The binder covers a surface of the anti-sigma factor antagonist made of helices and their neighboring loops, where leucines and isoleucines lie among polar and charged side chains. It is an 82-residue minibinder that lays its β-strands across this surface. All structures and binding outcomes here come from computation, not from measurement.

Target sequence: MDIKVHVRESDDDAYVVELGGEIDVYTSPKVKDAITELIDQGHYNLVINLEKVRYIDSTGLGVLIGGLKRVREHGGTVNLVCTNPQIKKIFDITGLVKIFGIYDDETGAQKAFA

Starting binder sequence: RIVEEIGNREVKSKEELEKAVEELEKKLEEYFEENGIEYSKESYYDEELDFFVAVYSLPGFWAVLNIAVDGVIKIAIFPRRQ

Folding the sequences together gives this model.
């Protein structure tokens, strides 16, 4: 039920939201707040690092989709870093791989903003 | 049954996509409301990809509907943990 959220700027004016733990109805507001704050500050190229996330449900996916929707309005996007095959499979099964770039590391995710 | 009918339906144009989105959202949400089923939804339409996704949170399970031009309509259903 706990989630760790760490926000930092990367080298190419992208921002990284590092997440650790489980994203569900109880923890997703913290994730949403972090994404919303970055967007409100004018940062529209976001990397959401899911490497340490071991569970995500509909509320977590909804937060990611909502963030994507907002940054797309400003010409930006959301890229994901995910190495856990169980989490990656959720994005495959749901078809969300069509709208989120999914990368094995942050370097790949950052280069995709080019 | 709704899943089976949807899974066989192919969408071949933007017009078909827009009609499918309207029809399916209406049918699903009317079903939930008529049966007193609480739900919430987050949805997104990507105009460049002609791709629609909706994530539904329901008691006991959650579902993702996606519709794409030149694709088959898909619904993925997941049990909730616990």
């Amino acid at each position: 039920m706990d989630i760790k959220v760490h926000v930092r700027e990367s080298d190419d004016d992208a921002y990284v939201v590092e997440l650790g733990g489980e994203i569900d109805v109880y923890t997703s507001p913290k994730v949403k707040d972090a994404i919303t704050e970055l967007i409100d500050q004018g940062h529209y190229n976001l990397v959401i690092n899911l490497e340490k996330v071991r569970y995500i449900d509909s509320t977590g996916l909804g937060v990611l989709i909502g963030g994507l929707k907002r940054v797309r309005e400003h010409g930006g996007t959301v890229n994901l870093v995910c190495t856990n095959p169980q989490i990656k499979k959720i994005f495959d099964i749901t078809g969300l791989v069509k709208i989120f770039g999914i990368y094995d590391d942050e370097t790949g995710a950052q280069k995709a903003f080019a | 049954r709704i899943v089976e009918e949807i899974g066989n339906r192919e969408v071949k144009s933007k017009e078909e996509l827009e009609k499918a989105v309207e029809e399916l959202e209406k049918k699903l949400e009317e079903y939930f409301e008529e049966n007193g089923i609480e739900y919430s939804k987050e949805s997104y339409y990507d105009e460049e990809l002609d791709f629609f996704v909706a994530v539904y949170s329901l008691p006991g399970f959650w579902a993702v509907l996606n519709i794409a031009v030149d694709g088959v309509i898909k619904i993925a259903i997941f049990p909730r943990r616990q």

At the start, binder Y44, F51, V53, V55, W62, V64 and F78 make largely nonpolar contacts. Binder S57 and N66 supply hydrogen bonds, while D46, R80 and R81 form salt bridges. Every swap is made in the binder, and each variant is compared with the parent sequence, the best design up to that point.

## Variant 1: Y56F

Y56F leaves predicted binding essentially unchanged. Tyrosine and phenylalanine both only graze target S58 from the third strand, so the hydroxyl seems to add little. The parent sequence stays.

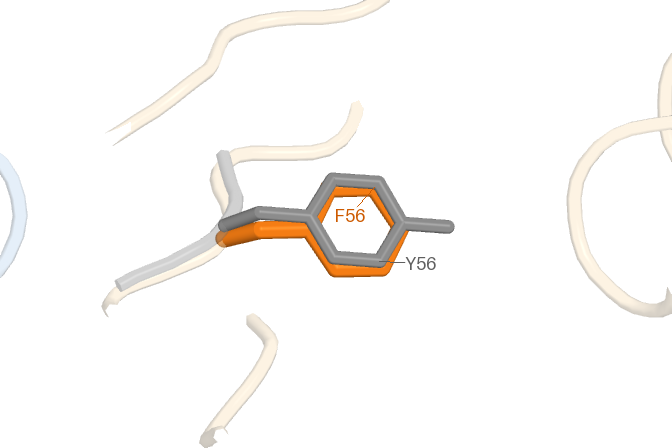
Y56F, with the old side chain in gray and the new in orange; target residues, blue in these close-ups, are too distant to be drawn here. In every panel, a dashed line is a polar contact in that particular model; only those that persist from model to model count as bonds in the text.

## Variant 2: N66E

N66E brings neither a predicted gain nor a loss. On the fourth strand, asparagine hydrogen-bonds to the backbone of target T94, whereas glutamate forms a salt bridge with target K98. One polar contact may simply compensate for the other. N66 is retained.

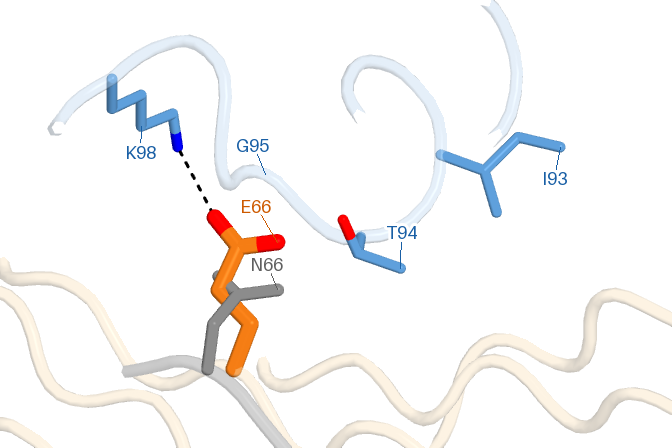
N66E with target I93, T94, G95 and K98.

## Variant 3: A68R

With A68R, the modelled interaction is about as strong as before. Alanine, on the fourth strand, hardly reaches target K98. Arginine lies against it but brings two positive charges together, so added contact and repulsion may cancel. The swap is dropped.

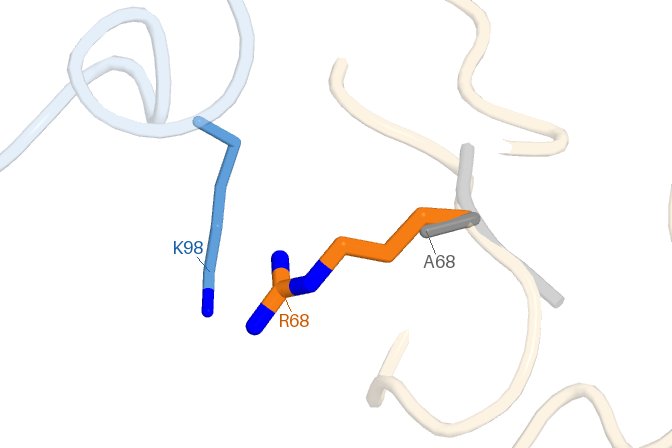
A68R beside target K98.

## Variant 4: V55I

V55I is computed to be neutral. The larger third-strand side chain keeps its contacts with target S58 and I65 and also reaches L61, while binder E42 loses touch with target I65. The extra carbon fits without evident benefit, and valine stays.

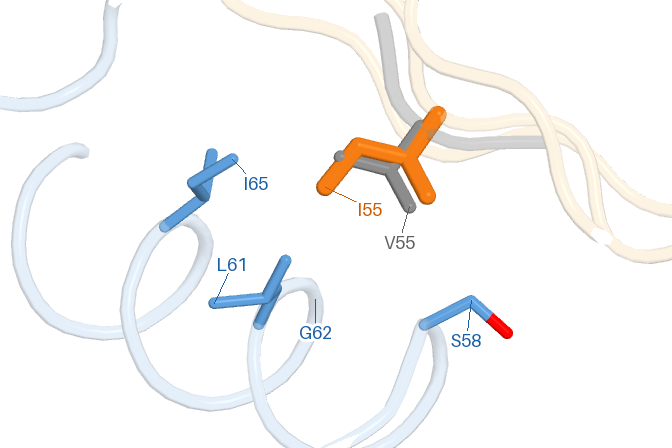
V55I among target S58, L61, G62 and I65.

## Variant 5: S57R+V64I+R81K

S57R+V64I+R81K gives a large predicted loss, and no reliable bound arrangement emerges. In the parent sequence, binder S57 hydrogen-bonds to target S58, binder V64 touches target T94, and binder R81 pairs with target E22. Any of these may be disturbed, so no single swap can be blamed. None is kept.

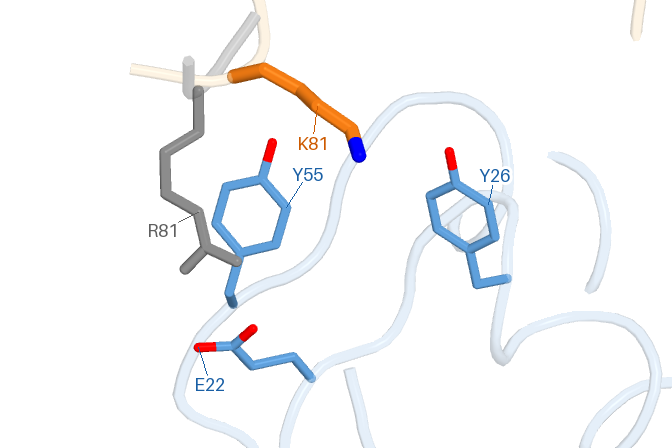
R81K, with the variant laid onto the parent's pose, near target E22, Y26 and Y55.

## Variant 6: L49W+W62L+R81Q

L49W+W62L+R81Q is computed to be highly unfavorable, leaving the binder's placement uncertain. The swaps enlarge a loop residue near target K98 and I99, remove the ring covering target D57, S58 and L61, and neutralize the partner of target E22. Their effects cannot be separated, and all are discarded.

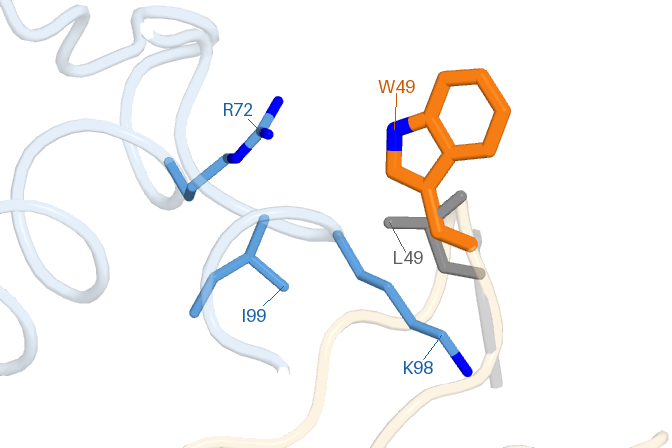
L49W, with the variant superimposed on the parent's pose, near target R72, K98 and I99.

## Variant 7: R80Y

R80Y produces a predicted gain. This loop position gives up a salt bridge with target D57 and rests a ring against that residue instead. Binder R81 also gains a backbone hydrogen bond to target Y55, and binder F51 reaches target G95. Exposed salt bridges compete with water, so a better-seated loop may be worth more. R80Y enters the parent sequence.

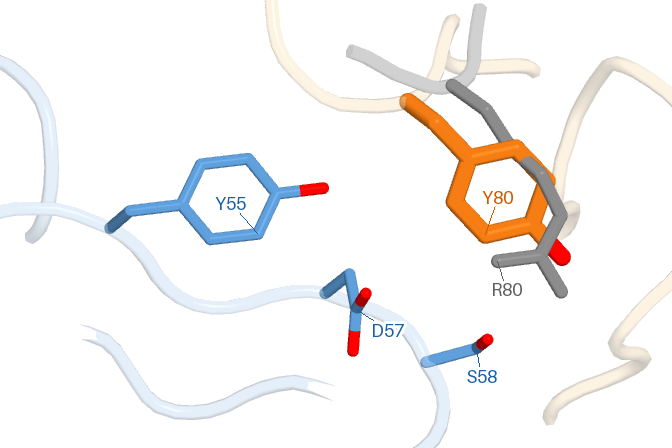
R80Y with target Y55, D57 and S58.

## Variant 8: A76L

With A76L, the modelled interaction gets stronger. Alanine on the fifth strand only brushes target I93, whereas leucine makes firm contact with target T94. Threonine offers a methyl group, and the longer nonpolar side chain probably fills space beside it. The swap is carried forward.

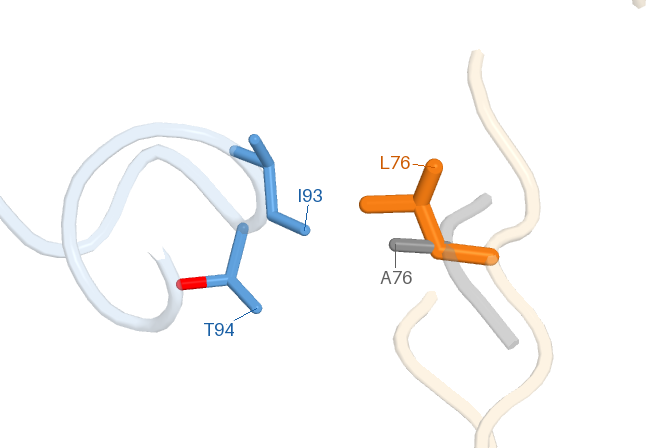
A76L next to target I93 and T94.

## Variant 9: S43E+L49M+W62K

A large predicted loss follows S43E+L49M+W62K, and the complex cannot be modelled with confidence. In the parent sequence, binder S43 makes a backbone hydrogen bond with target K69, binder L49 touches target K98, and binder W62 covers target D57, S58 and L61. Replacing that broad ring with a charged chain is a plausible cause, though it is not isolated. The parent sequence stands.

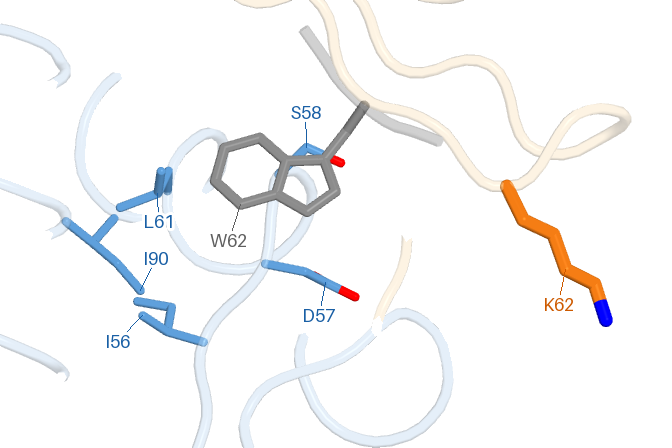
W62K, with the variant placed on the parent's pose, among target I56, D57, S58, L61 and I90.

## Variant 10: S57D

S57D is computed to be unfavorable. The third-strand serine hydrogen-bonds to target S58, but aspartate only skims target S58 and T59. Losing that bond, and placing a charge where it has no partner, may account for the result. Serine stays.

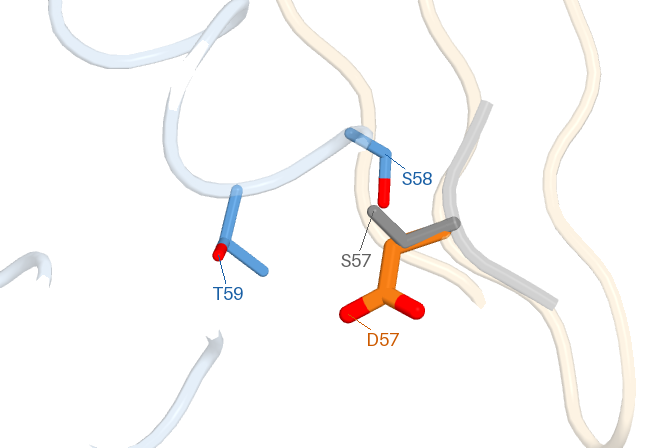
S57D near target S58 and T59.

## Variant 11: S43L+L49E+L76F

The modelled interaction gets much weaker with S43L+L49E+L76F. Binder L43 keeps the backbone hydrogen bond to target K69, and binder F76 touches both I93 and T94 of the target. Binder E49 loses the contact with target K98 despite their opposite charges. These modest changes do not explain so large a loss, and the variant is set aside.

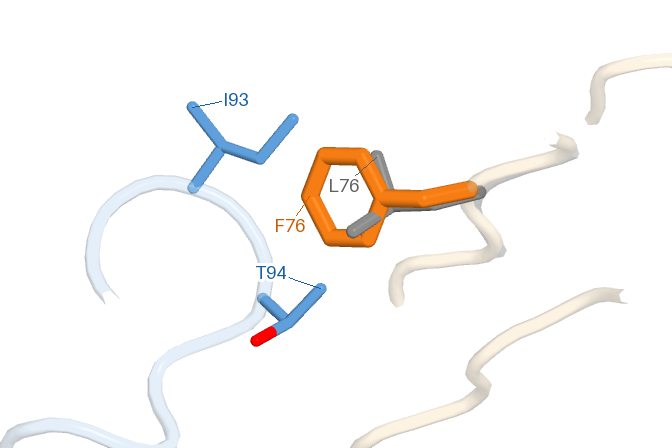
L76F against target I93 and T94.

## Variant 12: A68E

A68E makes no appreciable difference to predicted binding. Glutamate reaches target K98 and forms a salt bridge, while binder L49 loses contact with the same lysine. Since arginine was also neutral here, charge at position 68 appears to matter little by itself. The parent sequence is unchanged.

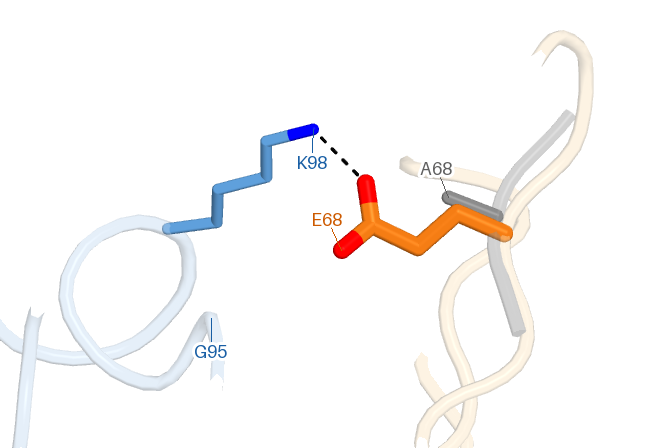
A68E with target G95 and K98.

## Variant 13: S57H

S57H results in a predicted loss. Histidine preserves the hydrogen bond to target S58 and presses against target S58 and T59. Farther away, binder E42 loses target I65 and its salt bridge with K69, and binder L49 loses target K98. The bulkier ring may shift the whole sheet, so serine is retained.

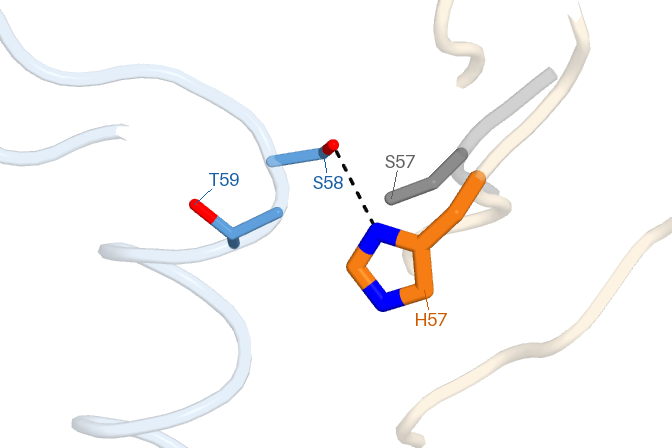
S57H beside target S58 and T59.

## Variant 14: N66R+F78Y+Y80G

N66R+F78Y+Y80G is computed to be strongly unfavorable. Binder R66 gives up the hydrogen bond to target T94 and brings positive charge near target K98. Binder Y78 keeps target I93 but loses T94. Binder G80 no longer holds target D57, and the backbone bond from binder R81 to target Y55 disappears. Each change could contribute, and none is kept.

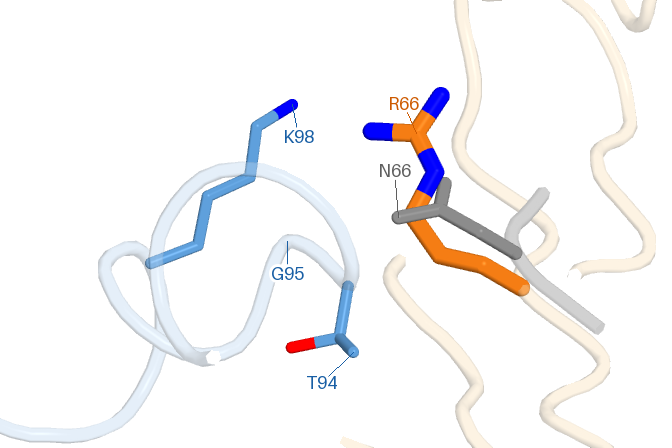
N66R near target T94, G95 and K98.

## Variant 15: N66F

N66F gives a large predicted loss. The hydrogen bond to the backbone of target T94 goes, and the ring finds no lasting contact. Binder E42 and S43 also lose their polar links to target K69. Glutamate was tolerated here earlier, which suggests that the position needs a suitable polar partner more than one particular bond. N66 remains.

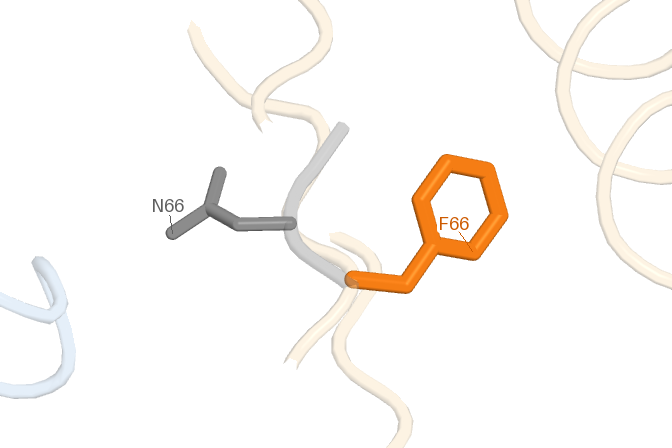
N66F, with the old binder laid onto the new pose and no target residue close enough to draw.

## Variant 16: Y31F+Y44I+A68E

Y31F+Y44I+A68E is computed to be favorable. Helical position 31 makes no stable target contact with either ring. On the second strand, binder I44 gives up tyrosine's hydrogen bond to target R72, keeps target L68, K69 and I99, and adds I65. Binder E68 forms a salt bridge with target K98.

A68E alone was neutral, so the fit of isoleucine among nonpolar side chains is an attractive explanation, but Y31F or the combination could be responsible. All three swaps join the parent sequence.

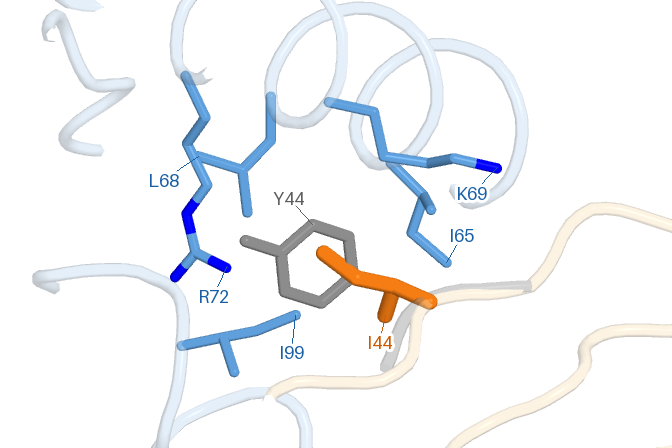
Y44I among target I65, L68, K69, R72 and I99.

## Variant 17: Y80W

Y80W makes the modelled interaction weaker. Both rings lie against target D57, and binder V55 even gains contact with target L61, so the contacts do not explain the loss. Tryptophan may be the wrong size or shape for this loop. Tyrosine is kept.

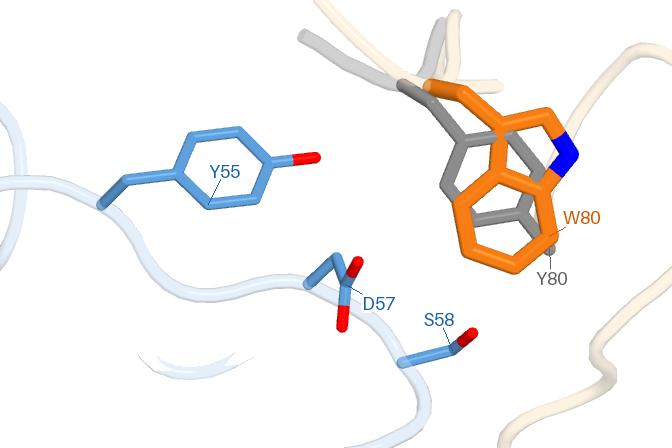
Y80W with target Y55, D57 and S58.

## Variant 18: L49I+S57D+G71S

Predicted binding holds roughly level with L49I+S57D+G71S. Binder I49 touches target K98 as leucine did, and loop position 71 stays clear of the target. Aspartate at binder position 57 again loses the hydrogen bond to target S58. S57D alone was unfavorable in an earlier parent, so its cost seems to depend on the surrounding sequence. These swaps are not adopted.

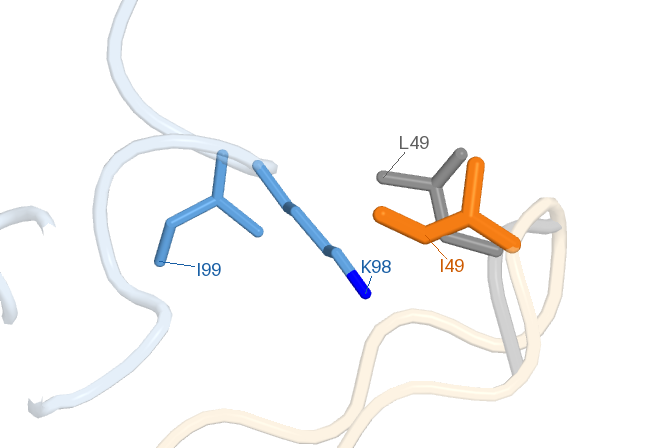
L49I near target K98 and I99.

## Variant 19: R81Y

R81Y leads to a predicted loss. Tyrosine keeps this loop position's contacts with target E22 and Y55, including the backbone hydrogen bond to Y55, but cannot form the salt bridge with E22. Positive charge therefore seems useful here, and arginine stays.

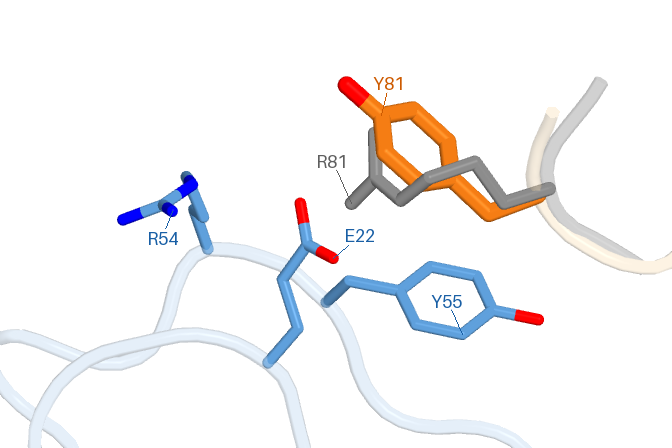
R81Y with target E22, R54 and Y55.

## What the target asks of a binder

The best design is variant 16, which carries Y31F+Y44I+A68E+A76L+R80Y relative to the start. Its predicted gain over the starting binder is large, and its interface is modelled with confidence.

Final binder sequence: RIVEEIGNREVKSKEELEKAVEELEKKLEEFFEENGIEYSKESIYDEELDFFVAVYSLPGFWAVLNIEVDGVIKILIFPYRQ

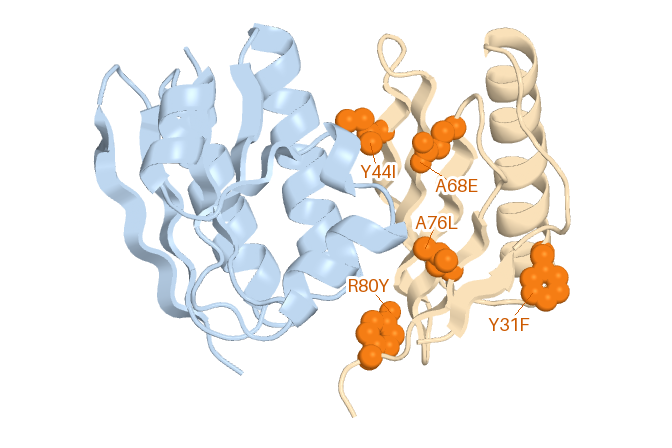
The whole final complex, with the target in pale blue, the binder in pale orange and the side chains that differ from the start as orange spheres.

The predictions favor a sheet with nonpolar side chains over the target's helices. Binder I44 meets target I65, L68 and I99, binder F51 and V53 cover the region from target G95 to I99, and binder V64, L76 and F78 gather around target T94. Of these, only leucine at 76 shows a predicted gain in isolation. Binder W62 covers target D57, S58 and L61, and both variants that replace it fare very poorly, although each carries other swaps.

Among the polar positions, the predictions favor a small hydrogen-bonding serine at binder 57 and asparagine at 66, where glutamate is tolerated. In the terminal loop, they prefer tyrosine at 80 against target D57 and arginine at 81 opposite target E22. Binder E42, D46 and E68 complement target K69, R72 and K98, though the bridge from E68 brings no predicted gain alone.

The changes to avoid, by these predictions, are phenylalanine at binder 66, histidine and in some backgrounds aspartate at 57, tryptophan at 80, and trading the charge at 81 for a ring. An added contact or salt bridge is not enough by itself, and each swap has to be judged along with what happens to the rest of the interface.